Our target is a transcriptional regulator of the ArsR family, from an unclassified Brevundimonas. The site we are looking at spans a helical face, with Thr52, Met55, Met56 and His59, and a neighbouring pair of strands with their connecting loop, which present Arg67, Arg70 and Ile72.

Here is the target's sequence: MDQDAAITAFGALATPSRVDILRLLATQAPPEGLKSGEIARRLNVQQNTLSTQLMMLSHARLVLHRREGRSIFYRLDRENLRALADFILVDCGGGSVEAKRRRAA

The binder is an antibody Fv, and it starts as: VH: QVQLVQSGAEVKKPGASVKVSCKASGYTFTDYAIHWVRQAPGQGLEWMGTIHPGENFINYAQKFQGRVSMTRDTSTSTVYMELSSLRYEDTAVYYCARNDPGDDEDYDYYLFARLDYWGQGTLVTVSS VL: QSVLTQPASVSGSPGQSITISCTGTSSDIRGDYVVSWYQQHPGKAPKLMIYEDDERPSGVSSRFSGSKSGNTASLTISGLQAEDEADYYCFSDAKNFTYVFGGGTKLTVL

Predicted starting complex, target first:
């Protein structure tokens, strides 16, 4: 994951309500995902606010969406979430820094 | 009564920028997305982008990415569209339009196009 | 390159029914996307006539109806009247929360 993509993802995560959406999808959603109305009901969030937050999470590649007729199902982008975690742990947390220190030593 | 009132006509030279305003009244400004749509003389309608003023989330048509900027001021219930590096083909009437999410139980319908109220349009003429 | 294809013009006589088509021609426009229709008289802003493929806003005549099958949406106007003479545009959402207008159809009432 490049730095610009990571920054966009961190920006999307910098709000408690969007973290709550991701936690709901991670722990309670079936494999096909959840509709936005169901997410809004479970989190007690206004519908317009939730819709925009799901668009922001989708833009940041933290959720995927899929249409079935007039319904849109949202689910985690687990692959991209893992890539973001690897960015933190490897690129920021010492993988590249560890390699550079060994070469310099 | 829902109303979208746009700023007046503008004449600009090639290479300049223009900023069009759209003041909303009669509804909760932060609950509805605003689309910007233009129409060149004798031509069809062209979608430019959408701003969601509650969360300040903006999505631009790819054609305008890098030249268009959409902003909002929640204290005045106003959205703005700025188009830079103007060309002769940017001569058009520019509209703002409200996206009504409707009253359906399925929240996903809030994302679907339903442009229920339109501004009066702003003519931008690009000439030397 | 999302494209909604409409005929450039259609015509009909007073009292007749006409249909204006709107066909998605790219992978960005699918049969499950949702279409709205707009009427525009010269010098005026567009007016919403149909939303969600087949729903009419309050105040729009029941002479206007919408339908969609596959990648093609249709606007049907029954009992044509002189004031129906206008340009008609379809409008659809597309992938990644973007949107696209059809090219427009000029309706002439003869």
């Amino acid at each position: 994951m490049d730095q610009d993509a990571a920054i966009t993802a961190f920006g999307a995560l910098a709000t408690p309500s969007r973290v709550d959406i991701l936690r709901l999808l991670a722990t309670q959603a079936p494999p096909e995902g959840l509709k936005s109305g169901e997410i809004a009901r479970r989190l007690n969030v206004q519908q317009n606010t939730l819709s925009t937050q799901l668009m922001m999470l989708s833009h940041a590649r933290l959720v995927l969406h899929r249409r079935e007729g007039r319904s849109i199902f949202y689910r985690l982008d687990r692959e991209n979430l893992r890539a973001l975690a690897d960015f933190i742990l490897v690129d920021c947390g010492g993988g590249s820094v560890e390699a550079k220190r060994r070469r310099a030593a | 009564q829902v109303q979208l009132v746009q700023s007046g006509a503008e004449v600009k030279k090639p290479g300049a920028s223009v900023k069009v305003s759209c003041k909303a009244s009669g509804y909760t400004f932060t609950d509805y997305a605003i689309h910007w749509v233009r129409q060149a003389p004798g031509q069809g309608l062209e979608w430019m982008g959408t701003i969601h003023p509650g969360e300040n989330f903006i999505n631009y048509a790819q054609k305008f990415q890098g030249r268009v900027s959409m902003t909002r001021d929640t204290s005045t219930s106003t959205v703005y569209m700025e188009l830079s590096s103007l060309r002769y083909e940017d001569t058009a009437v520019y509209y703002c339009a409200r996206n009504d999410p409707g009253d359906d139980e399925d929240y996903d319908y809030y994302l679907f196009a339903r442009l229920d109220y339109w501004g009066q349009g702003t003519l931008v003429t690009v000439s030397s | 390159q999302s494209v909604l294809t409409q005929p450039a013009s259609v015509s009909g006589s007073p009292g007749q029914s006409i249909t204006i088509s709107c066909t998605g021609t790219s992978s960005d426009i699918r049969g499950d996307y949702v279409v709205s229709w707009y009427q525009q008289h010269p010098g005026k802003a567009p007016k919403l006539m149909i939303y969600e493929d087949d729903e009419r806003p309050s105040g729009v005549s029941s002479r206007f109806s919408g339908s969609k099958s596959g990648n093609t949406a249709s606007l049907t106007i029954s009992g044509l009247q002189a004031e129906d003479e206008a340009d008609y545009y379809c409008f659809s959402d597309a992938k990644n929360f973007t949107y696209v207008f059809g090219g427009g159809t000029k309706l002439t009432v003869l």

Numbering is sequential along each chain, and binder residues are labelled heavy or light. Every structure and every outcome here is a computational prediction, not a measurement.

We begin with heavy Tyr110 to Phe in CDR-H3 and light Phe97 to Ser in CDR-L3. With these introduced, the predicted affinity falls. Heavy Phe110 gains a backbone hydrogen bond to the target's Ser51 and rests against Met55, where the tyrosine had only grazed the surface. But light Ser97 keeps only Met55, giving up the ring's contacts with Ser58 and His65. That lost coverage may outweigh the gain, and we keep the starting design.

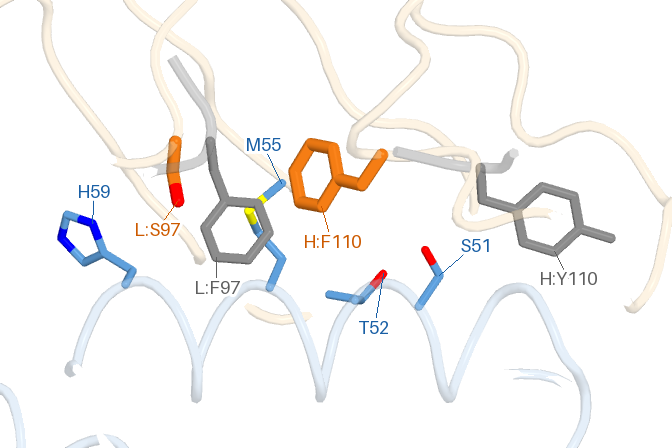
Heavy Tyr110 to Phe and light Phe97 to Ser near the target's Ser51, Thr52, Met55 and His59, with old side chains gray, new ones orange and target residues blue. Throughout, dashed lines are the polar contacts of just the one model drawn; the description keeps to bonds found in a majority of the models.

Bearing heavy Phe112 to Val in CDR-H3 and light Arg30 to Glu in CDR-L1, the binder is expected to bind less strongly. The phenylalanine lay against the target's Arg70, the valine makes no lasting contact, and neither residue at light 30 engages the target. Other parts of CDR-H3 pick up contacts, apparently too little to compensate.

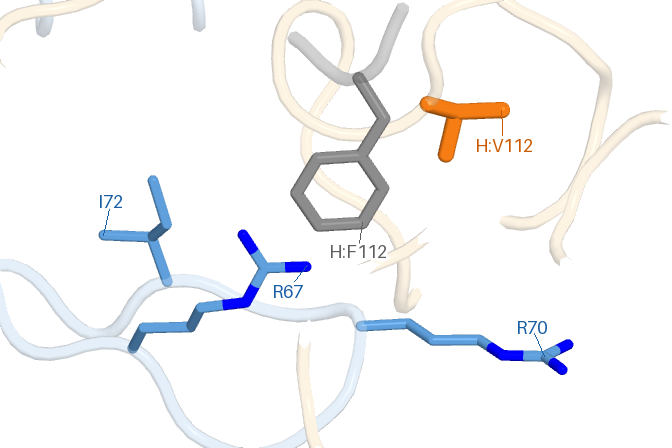
Heavy Phe112 to Val, with the target's Arg67, Arg70 and Ile72.

The next design has light Tyr33 to Phe in CDR-L1 and light Asp93 to Trp in CDR-L3, and its modelled affinity is far below the running best. Both original residues met the target's Arg67, the aspartate through a salt bridge. Now the binder cannot be placed reliably at all. A bulky tryptophan may crowd that arginine, though this pair cannot separate the two mutations.

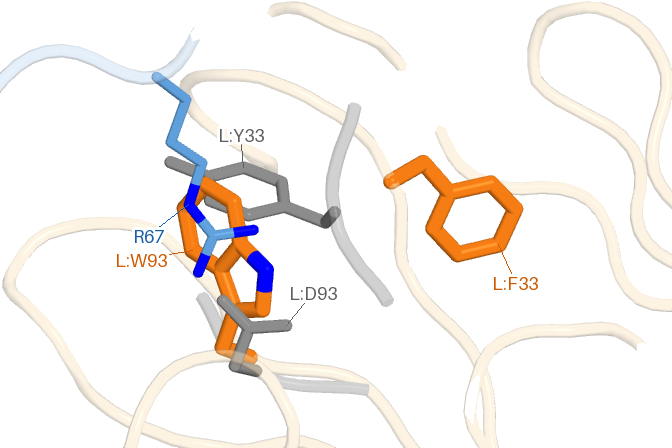
Light Asp93 to Trp and Tyr33 to Phe, laid onto the earlier pose beside the target's Arg67.

With heavy Asp31 to Ser in CDR-H1 and heavy Leu111 to Lys in CDR-H3 installed, we get a far poorer predicted binder. Again no dependable pose emerges. The aspartate only brushed the target's Asn48, while the leucine sat against Ile72. I suspect the lysine, which brings positive charge to a hydrophobic contact close to the target's arginines.

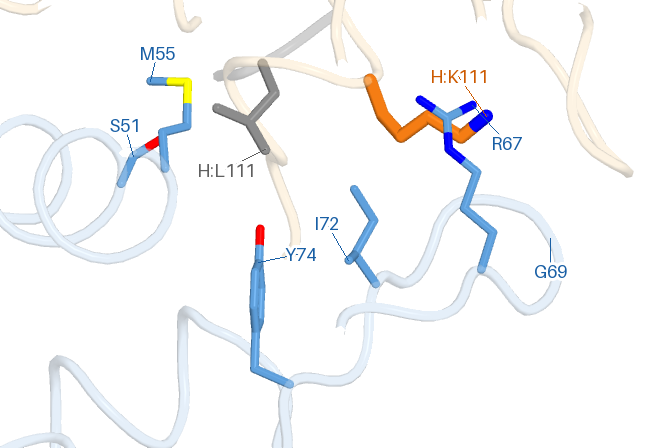
Heavy Leu111 to Lys, laid onto the earlier pose near the target's Met55, Arg67 and Ile72.

For heavy Asp116 to Asn in CDR-H3 with light Arg30 to Glu, predicted binding is higher. Light Glu30 now lies against the target's Arg67, and replacing a positive charge with a negative one should suit that neighbourhood. Heavy Tyr110 also hydrogen bonds to the target's Thr52. Heavy 116 has no steady target contact before or after, so any effect there is presumably indirect. Both mutations go into the running best.

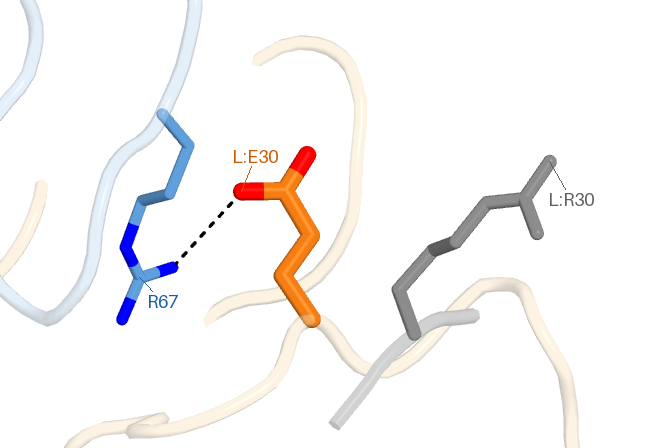
Light Arg30 to Glu, with the target's Arg67.

With heavy Asp108 to Ala in CDR-H3 and light Asp32 to Glu in CDR-L1 introduced, the computed affinity drops sharply. Heavy Asp108 had hydrogen bonded to the target's Ser36 and Tyr74, which an alanine side chain cannot do. Light Asp32 had fitted against Gly69, with a backbone hydrogen bond to Arg67, and glutamate may be too long there. Either could explain why the model finds no convincing pose.

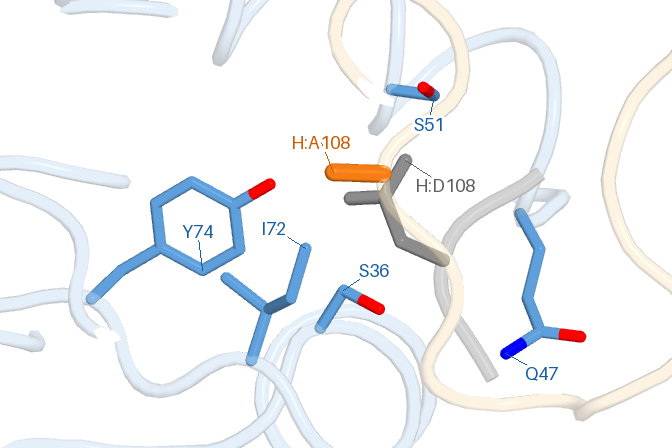
Heavy Asp108 to Ala, with the target's Ser36, Ile72 and Tyr74.

Bearing heavy Phe57 to Arg in CDR-H2 and light Glu30 to Ser, the binder is predicted to bind much less strongly. Its placement becomes uncertain. The phenylalanine covered the target's Thr52, Met55, Met56 and His59, a largely hydrophobic patch that probably resists a charged group. The serine also removes an acid from beside Arg67.

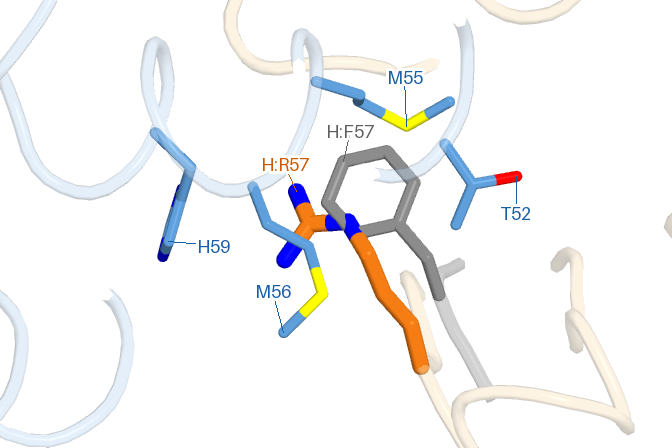
Heavy Phe57 to Arg, with the target's Thr52, Met55, Met56 and His59.

Now take heavy Leu111 to Asn and light Phe97 to Ile, where expected affinity decreases relative to the running best. The leucine nestled among the target's Arg67, Arg70 and Ile72, and the asparagine scarcely makes contact. Light Ile97 keeps Met55 but loses His65 and Ile72. Both changes thin the nonpolar contact around Ile72, a plausible cause.

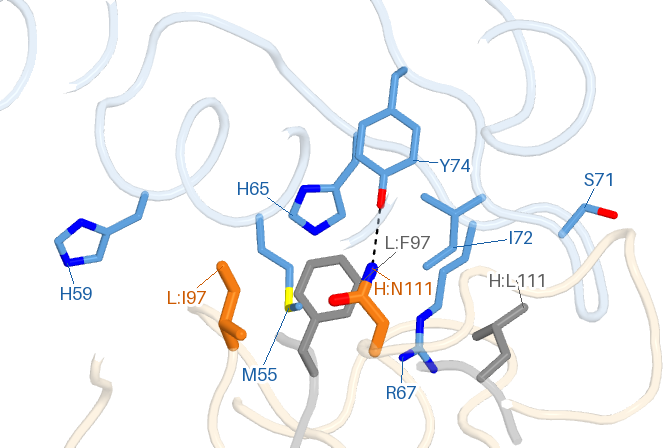
Light Phe97 to Ile and heavy Leu111 to Asn, with the target's Met55, His65, Arg67 and Ile72.

With heavy Glu55 to Asp in CDR-H2 and heavy Tyr110 to Leu installed, the binder is modelled as inferior. The shorter acid keeps its contacts and adds a hydrogen bond to the target's Gln53. Heavy Leu110, however, loses the target's Ser51 and the hydrogen bond to Thr52, which may be the greater cost.

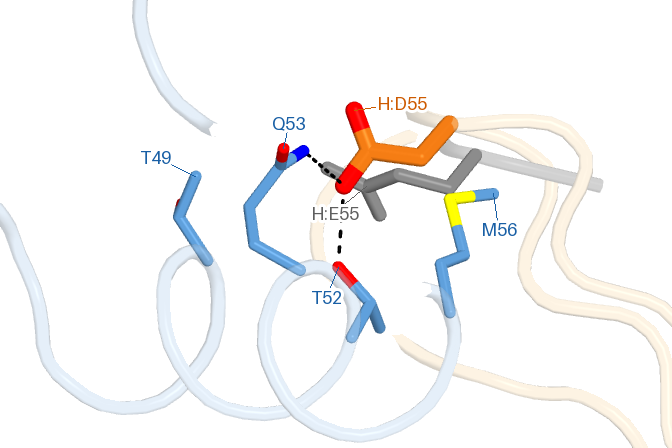
Heavy Glu55 to Asp, with the target's Thr49, Thr52, Gln53 and Met56.

For heavy Phe57 to Val with light Asp32 to Gln, predicted binding is lower. The valine is hydrophobic but falls short of the target's His59. The glutamine loses the backbone hydrogen bond to Arg67 and the contact with Gly69. Meanwhile light Lys68 comes close to the target's Arg67, positive beside positive, and heavy Tyr110 lets go of Thr52 and Met55.

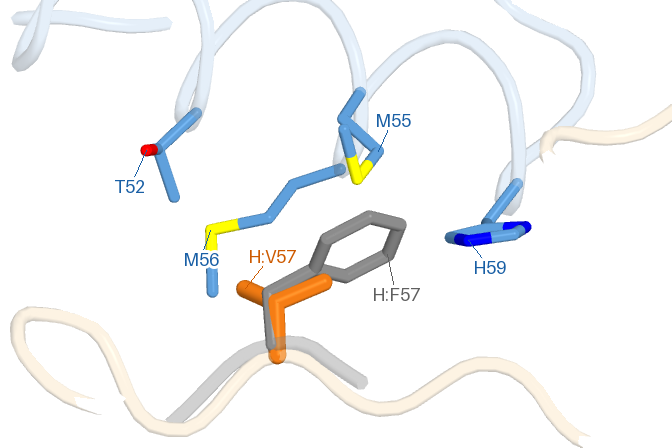
Heavy Phe57 to Val, with the target's Thr52, Met55, Met56 and His59.

With heavy Phe112 to Val introduced alone, the predicted affinity rises. In this background the phenylalanine had no lasting contact, whereas the valine settles against the target's Arg70. Heavy Asp31 and Glu55 gain contacts, while a few others slip. Notice that this design differs from our earlier, weaker valine design only by heavy Asn116. That suggests the asparagine matters indirectly, perhaps by shaping CDR-H3. We carry the valine forward.

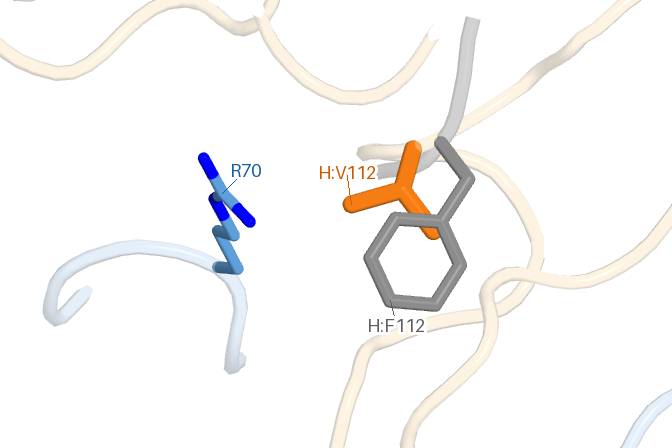
Heavy Phe112 to Val, with the target's Arg70.

Bearing heavy Phe57 to Met and light Tyr33 to Phe, the binder is expected to bind more strongly. The flexible methionine spans the target's Thr52, Met55, Met56 and His59, the last of which the ring had ceased to reach. Light 33 just skims Arg67 either way, but light Asp32 gains a hydrogen bond to the backbone of the target's Gly69. We cannot divide the credit, and both mutations stay.

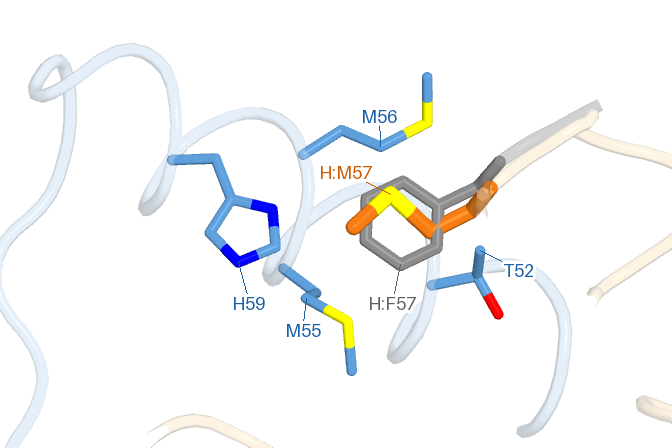
Heavy Phe57 to Met, with the target's Thr52, Met55, Met56 and His59.

Next come heavy Met57 to Phe and heavy Pro101 to Leu in CDR-H3, and computed affinity decreases against the running best. The returning ring misses the target's Thr52, although the leucine makes fuller contact with Asn48. Heavy Glu105 loses its salt bridge to the target's Arg41, and heavy Val112 leaves Arg70, so removing the proline may have rearranged the loop.

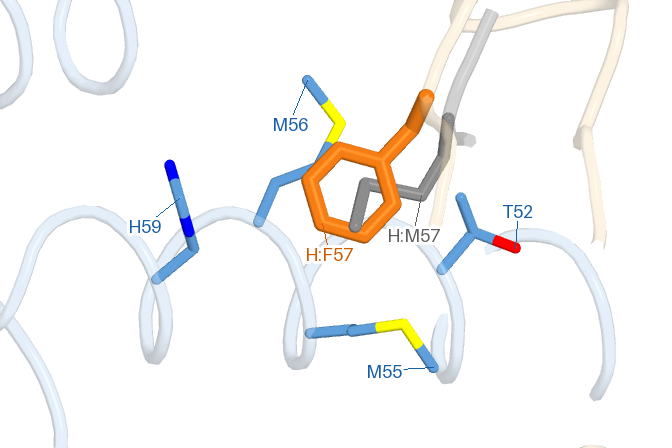
Heavy Met57 to Phe, with the target's Thr52, Met55, Met56 and His59.

With light Asp93 to Val installed, the binder is predicted to be about equivalent. The salt bridge to the target's Arg67 disappears, while heavy Asp106 forms one with Lys35. So this charge seems dispensable here. Since light Phe33 is also tolerated, the earlier collapse with tryptophan probably reflects its bulk. The running best is unchanged.

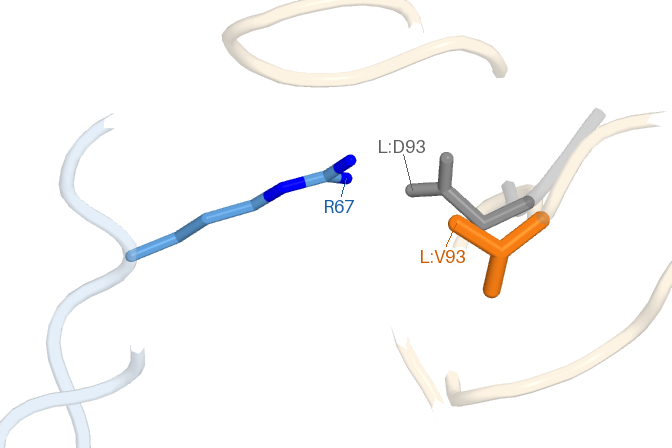
Light Asp93 to Val, with the target's Arg67.

The best design overall carries heavy Met57, Val112 and Asn116 with light Glu30 and Phe33. It is predicted to bind far better than the start, with a confidently modelled interface.

Its sequence is: VH: QVQLVQSGAEVKKPGASVKVSCKASGYTFTDYAIHWVRQAPGQGLEWMGTIHPGENMINYAQKFQGRVSMTRDTSTSTVYMELSSLRYEDTAVYYCARNDPGDDEDYDYYLVARLNYWGQGTLVTVSS VL: QSVLTQPASVSGSPGQSITISCTGTSSDIEGDFVVSWYQQHPGKAPKLMIYEDDERPSGVSSRFSGSKSGNTASLTISGLQAEDEADYYCFSDAKNFTYVFGGGTKLTVL

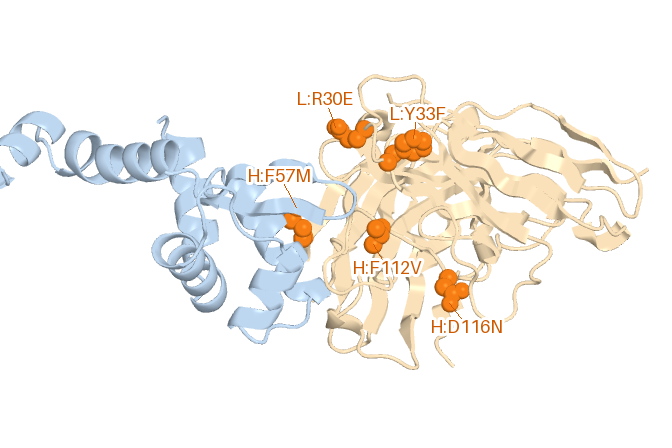
The whole final complex, with the target pale blue, the binder pale orange and side chains that differ from the start as orange spheres.

So what does this target want? Remembering that most mutations came in pairs, the predictions favor hydrophobic cover for its Met55, Met56 and Ile72: a long nonpolar side chain such as methionine at heavy 57, leucine at heavy 111 and an aromatic ring at light 97. They favor hydrogen bonding from heavy Asp108 to the target's Ser36, and from heavy Tyr110 to its Thr52. Around the target's Arg67 and Arg70 they favor acids, including light Glu30, Asp32 and Glu52, along with a compact heavy Val112 when heavy Asn116 is present. They argue against positive charge at heavy 57 or 111, bulk at light 93, a longer side chain at light 32, and trimming the residues that cover the hydrophobic patches.